Fitting a minibinder to an oyster C1q domain protein

A histidine sits on a loop of the C1q domain-containing protein from the oyster Crassostrea gigas, ready to meet a partner with its ring or its backbone. The binding site runs from that loop to neighboring strands and a long helix bearing both greasy and charged side chains.

The target: MEELNFLRQRMDRLQHIITDLSKRGNVNQSLSIETFETRTKQTGNAIRGISTSSIAFYASMSSNEPNVGTHHLLIFDHELLNVRNGYHPHSGVFIAPESGIYVFMWTLRLYEQSIVLVVNGIDYTSIYNRETPGADESVTGYAIARVNQGEDVFLRSHSSFTGTGDIISNDYGLSTFGVWLLC

The starting binder, 63 residues in three helices: MSAKEEAIEFAEFIIEQAKKNGASEDAIEILKEMLEVLKKGDYEEVLPEFFRILRQFYALITQ

Folding the sequences together gives this model.
Amino acid sequence: MEELNFLRQRMDRLQHIITDLSKRGNVNQSLSIETFETRTKQTGNAIRGISTSSIAFYASMSSNEPNVGTHHLLIFDHELLNVRNGYHPHSGVFIAPESGIYVFMWTLRLYEQSIVLVVNGIDYTSIYNRETPGADESVTGYAIARVNQGEDVFLRSHSSFTGTGDIISNDYGLSTFGVWLLC
Amino acid sequence: MSAKEEAIEFAEFIIEQAKKNGASEDAIEILKEMLEVLKKGDYEEVLPEFFRILRQFYALITQ
């Protein structure tokens, strides 16, 4: 009871900070050269095994994702595959269990939206759909990226472009996100 | 992994990223206080909102 109230109060305070940050637009920070260099630097890991060191995940949205504004991190709550537990379905973040070259693929049912793949804090690539009026469309993106162990990858809406509509996911077509380790 | 375990790990990750990205000391302290409460008990009712707030915060402090 007392601890729950404390937790709720802290969550409310953080929400106020989030609202202030959104109004100011001052969270658009560039990655430092050191961060970029670390992300691209190969650590000299040994040659990986084929079957016992496989890393892959594939997850879908079990229902539509509502209230997609700017800076909206997408979650894929229904994990169909999560080898080595790199994907965290409550946070929506993939954290690389090992360094390597990864392939990321996503299919999203979008009205008008710009969706960004973020790799270790860098806007790595994006997709954009210009809706047919009143209709969502299925759009697929992919990326090939070197990711170091412990680095994160996720999808989010654009930082400054406010899109329209929910991200749609249902039995006619699922919005999905997946990864596998190439080497 | 349980939702509680993931919430704790996510909060720890976000605290580290907030420090790395120069978030305010106030925000970092709030996150640390939330984390300590989560470690002490089961608050499953608030976890969906907790995840949503942390995701929103993280998206804002990154590009």

Every structure and effect here is a model's prediction, plausible but untested. Each candidate is compared with the parent sequence, meaning the best design so far.

1. Binder F10 touches target S91, and binder L60 rests against target I18 and H71. After F10W and L60I, how well does this candidate bind? Probably less well than before. The model cannot place it reliably. Either the larger ring or isoleucine's branching near the backbone could spoil the fit.

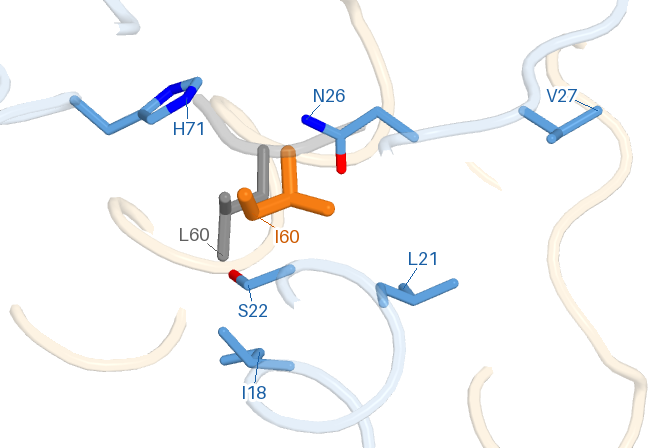
L60I near target I18 and H71, with the old side chain gray, the new one orange and target residues blue. Each close-up shows one of several predicted models, with close polar atoms joined by dashes; only those that persist from model to model count as bonds in the text.

2. Binder I30 lies against target R10 and R13. How does I30Y look for binding? Poor; predicted binding deteriorates. No dependable pose emerges, perhaps because tyrosine is too bulky to fit beside the arginines.

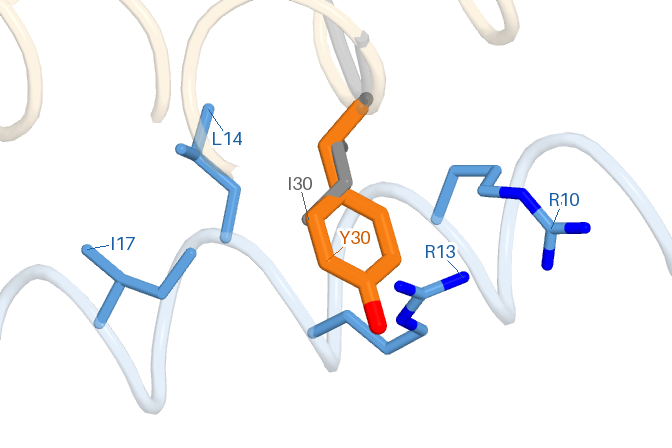
I30Y overlaid on the parent's pose, near target R10, R13 and L14.

3. Binder L38 only grazes target L7. If we introduce L38Y, should we expect the binder to improve? No, expect a decline. The docking becomes uncertain, and losing so faint a contact hardly explains why.

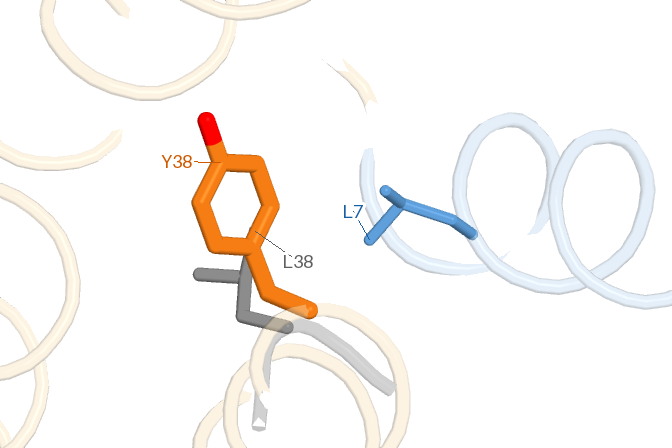
L38Y beside target L7.

4. Binder V37 meets target E3, F6 and L7, while binder R55 lies against target L73, I75 and S91 and hydrogen-bonds to the H90 backbone. Is V37M with R55K a stronger binder, a weaker binder or no change? A weaker binder, the model predicts, with no clear pose. Lysine keeps the charge but lacks arginine's flat, hydrogen-bonding tip, though the longer methionine could equally be responsible.

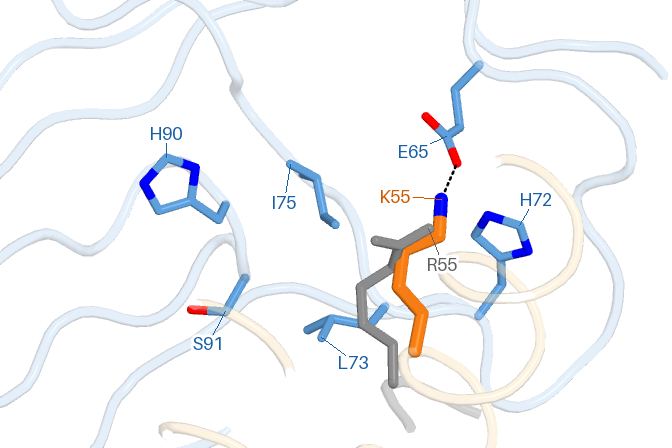
R55K near target L73, I75, H90 and S91.

5. Binder M34 nestles among target L7, R10, M11 and L14, and binder F50 also touches M11. Is the M34K, F50L variant a weaker or stronger partner? Much weaker, the prediction suggests. Its placement is unresolved. Lysine would put a positive charge in a greasy patch beside an arginine, and leucine may cover M11 less well.

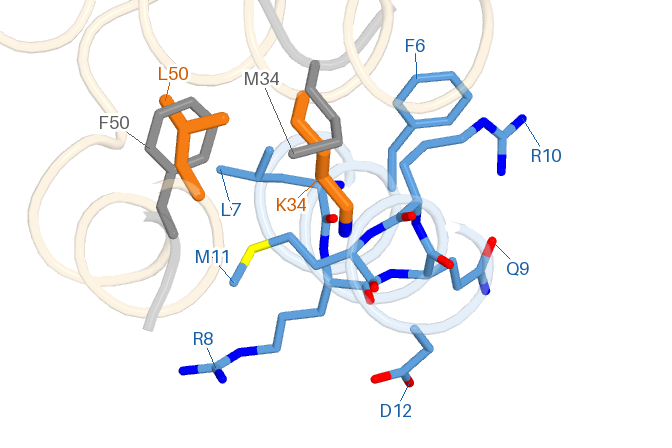
M34K and F50L overlaid on the parent's pose, near target L7, R10 and M11.

6. Binder F10 leans on target S91. After F10L alone, how well does the candidate bind? Probably about as well as before, so the parent sequence stays. Leucine still reaches S91, suggesting that this contact needs no aromatic ring.

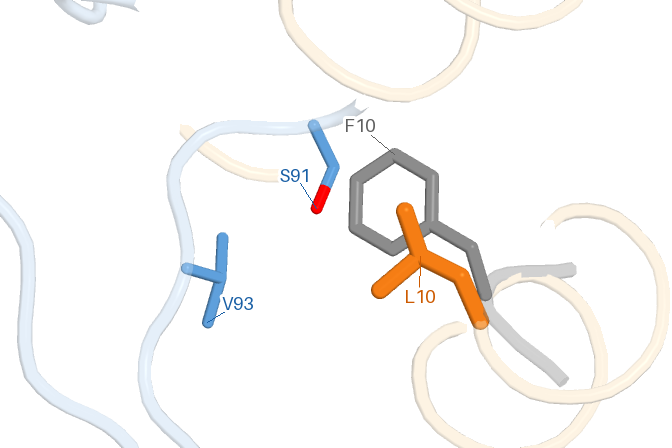
F10L beside target S91 and V93.

7. Binder D26 has no lasting contact with the target. How does D26E look for binding? Promising: predicted binding improves, and this becomes the parent sequence. The glutamate forms a salt bridge with target R13 and touches I17. One extra carbon seems to bring the charge within reach.

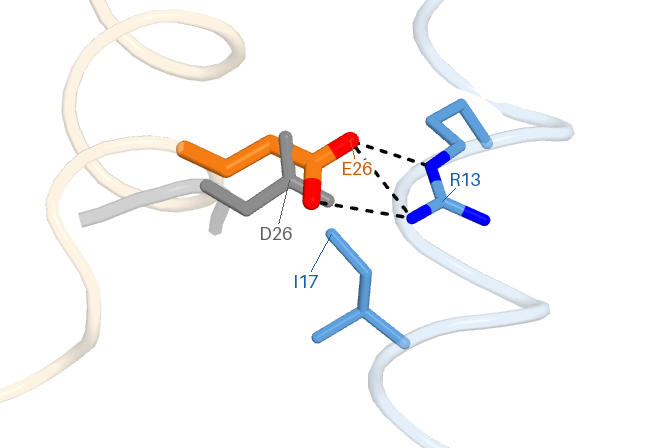
D26E with target R13 and I17.

8. Binder I30 contacts target R10 and R13. If we introduce I30V, should we expect improvement? No, expect no meaningful change, and the parent sequence stays. Valine keeps R10 and trades R13 for L14, while binder A27 reaches target I17. A compact hydrophobic residue appears sufficient.

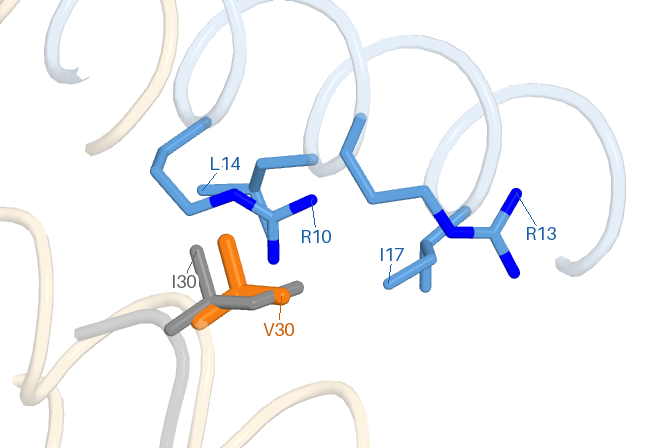
I30V among target R10, R13, L14 and I17.

9. Binder A3 touches target H90, binder E16 has no steady partner, and binder I30 meets target R10 and R13. Binder Y58 hydrogen-bonds to target D152 and lies against F154. Where do A3M, E16K, I30V and Y58L together belong: stronger, weaker or unchanged? Stronger, by prediction, and all four carry forward. On the target, M3 still touches H90, V30 meets R10 and L14, and L58 gives up D152 to sit against L73 and F154. Binder K16 remains unpaired. I30V was neutral alone, so the gain probably involves the other mutations.

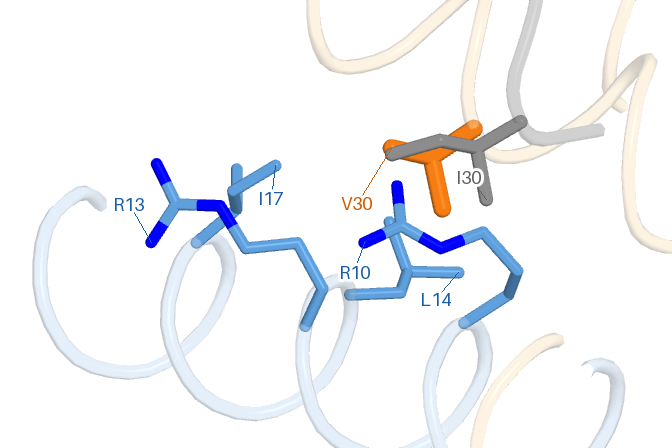
I30V near target R10, R13, L14 and I17.

10. Binder Q17 brushes target D152, and binder E26 pairs with target R13 and touches I17. Is the Q17F, E26V variant a weaker or stronger partner? Far weaker, it appears from the model, which finds no convincing arrangement. Valine cannot form the salt bridge, and phenylalanine is a poor neighbor for aspartate; either could contribute.

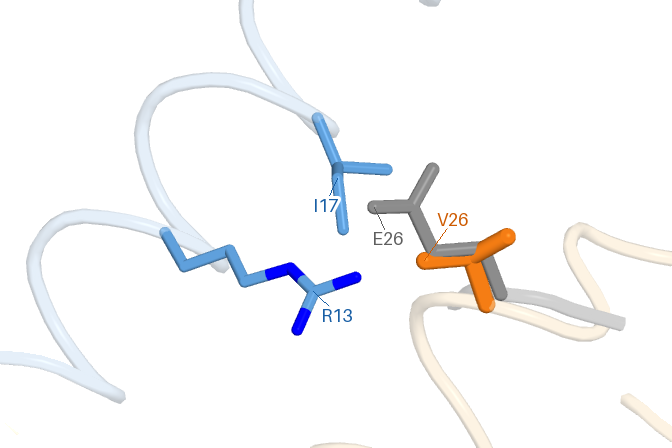
E26V near target R13 and I17.

11. Binder F10 touches target S91 and V93, and binder E33 touches target F6 and forms a salt bridge with R10. Binder M34 sits in the patch around target M11, while binder Q56 hydrogen-bonds to target Q15 and touches I18. After F10L, E33W, M34W and Q56M, how well does it bind? Probably far less well than before, and its position is uncertain. F10L was tolerated earlier, so suspicion falls on crowding by the tryptophans or the lost polar bonds.

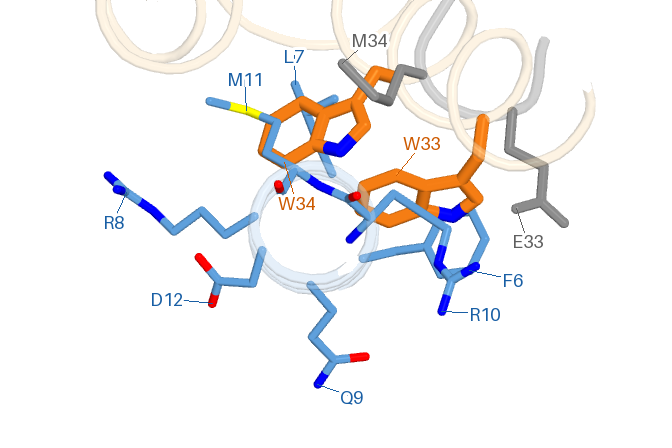
M34W and E33W overlaid on the parent's pose, near target F6, L7, R10 and M11.

12. Binder E45 forms a salt bridge with target R8. How does E45D look for binding? Unremarkable, with predicted binding about unchanged, so E45 stays. The shorter aspartate loses steady contact, which suggests this bridge contributes little.

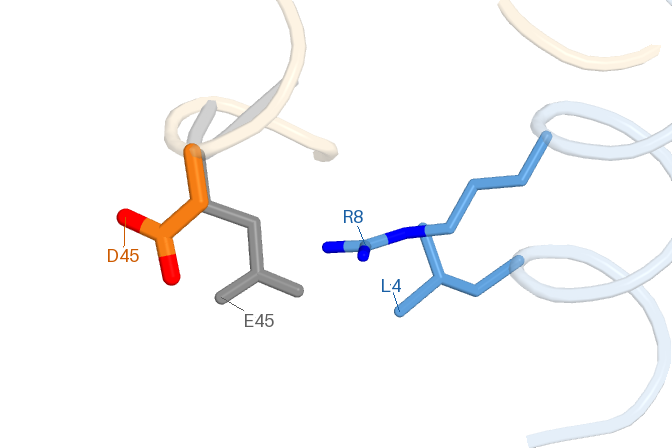
E45D near target L4 and R8.

13. Binder Q56 hydrogen-bonds to target Q15 and rests on I18. If we introduce Q56K, should we expect improvement? Yes, improvement is expected, and it joins the parent sequence. Lysine keeps I18 but swaps Q15 for a hydrogen bond to the target's T70 backbone. Its length probably lets it cover the isoleucine while its charged tip reaches the loop.

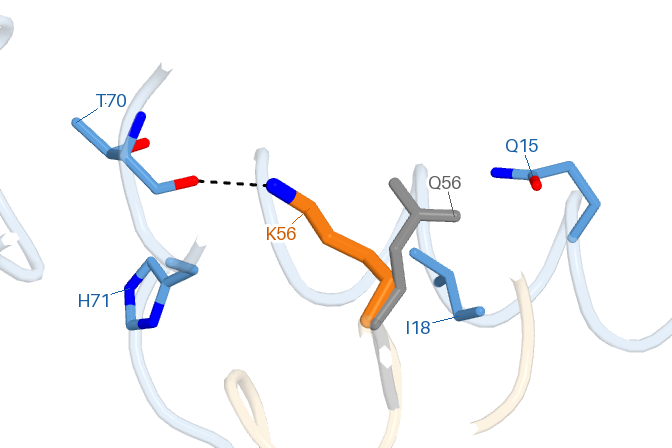
Q56K with target Q15, I18, T70 and H71.

14. Binder E26 pairs with target R13 and lies against I17. Does E26S make a stronger binder, a weaker one or no difference? A much weaker one, the model predicts. Serine only skims both residues. Together with the aspartate and valine results, this suggests the position needs both length and negative charge.

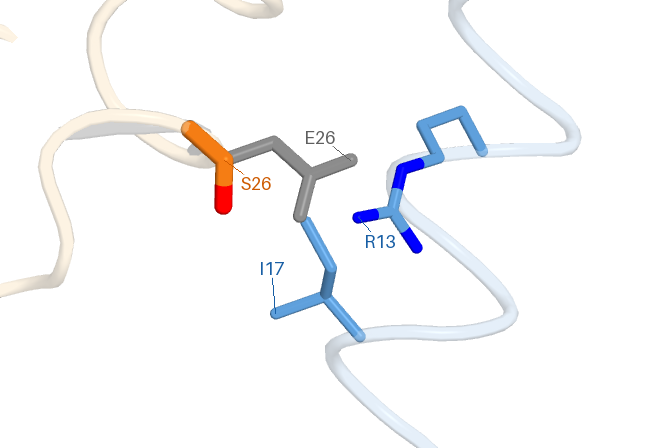
E26S near target R13 and I17.

15. Binder F13 contacts target I95 and D152, and binder E33 touches target F6 and pairs with R10. Is the F13T, E33D variant a weaker or stronger partner? Much stronger in the prediction, and both mutations are kept. T13 retains target D152, and D33 retains F6 and the R10 salt bridge. Binder E9 now reaches target H88 and I95, and binder K16 hydrogen-bonds to the target's G150 backbone. Removing the ring may let the first helix settle closer, but neither mutation is tested alone.

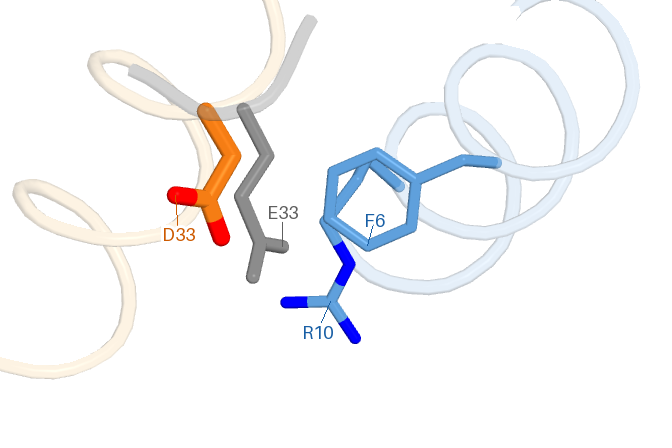
E33D with target F6 and R10.

16. Binder E6 lies against target H88 and H90, hydrogen-bonding to H90 and to the backbone of H90 and S91. After E6A, how well does the candidate bind? Probably far less well than before. Alanine keeps only a glancing contact with H90. It offers no side-chain hydrogen bonds, so the loop likely loses an anchor.

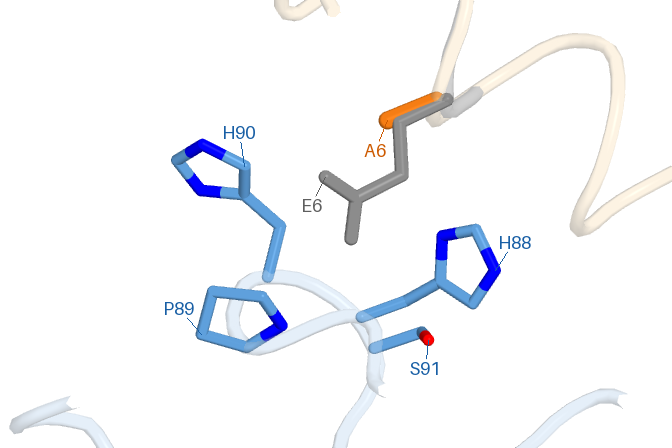
E6A beside target H88, P89, H90 and S91.

17. Binder R55 stretches across target L73, I75 and S91 and hydrogen-bonds to the H90 backbone. How does R55F look for binding? Very poor; predicted binding deteriorates sharply, leaving no trustworthy pose. Phenylalanine is greasy but cannot donate that bond. The lysine candidate also declined, albeit with a second mutation, so arginine's reach and tip may both matter.

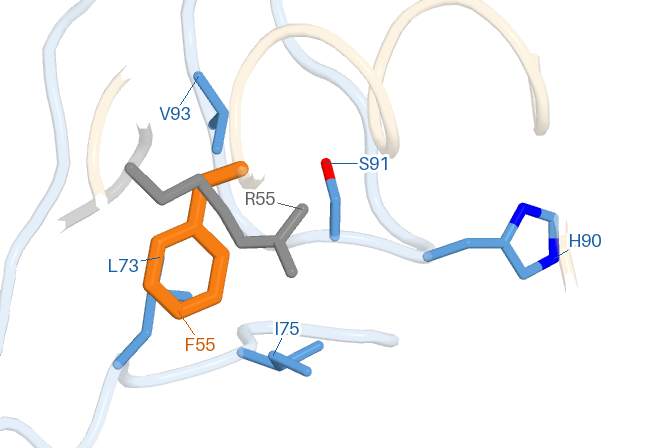
R55F near target L73, I75, H90 and S91.

The best design is candidate 15, carrying A3M, F13T, E16K, D26E, I30V, E33D, Q56K and Y58L. It has a confidently modelled interface and is predicted to bind far better than the start.

Its sequence: MSMKEEAIEFAETIIKQAKKNGASEEAIEVLKDMLEVLKKGDYEEVLPEFFRILRKFLALITQ

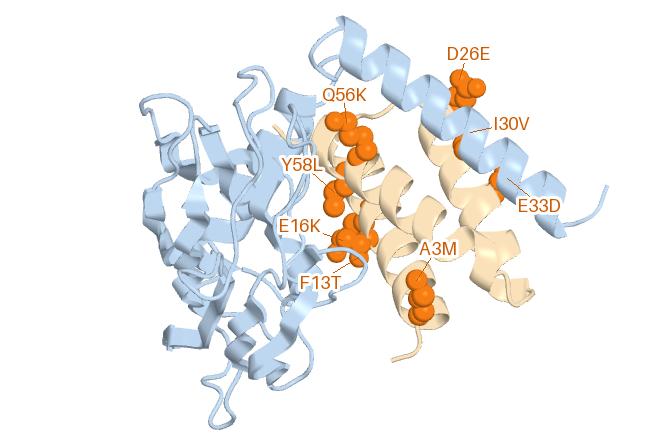
The final complex, with the target pale blue, the binder pale orange and mutated side chains as orange spheres.

What does this target want? The predictions favor hydrogen bonds to its H90 loop from binder E6 and R55, and a lysine at binder position 56 spanning target I18 and the T70 backbone. Along the target's long helix, they favor glutamate at binder position 26 for R13 and an acid at 33 for R10, while the bridge to R8 looks dispensable.

The greasy stripe of target L7, M11 and L14 is covered by binder residues including V30, M34, V37 and F50. The predictions favor keeping these hydrophobic and no bulkier, and, less certainly, a small residue at binder position 13. Avoid large rings at binder positions 30 and 38, be wary of charge or bulk at 34, and keep the long polar side chains at 6, 26 and 55.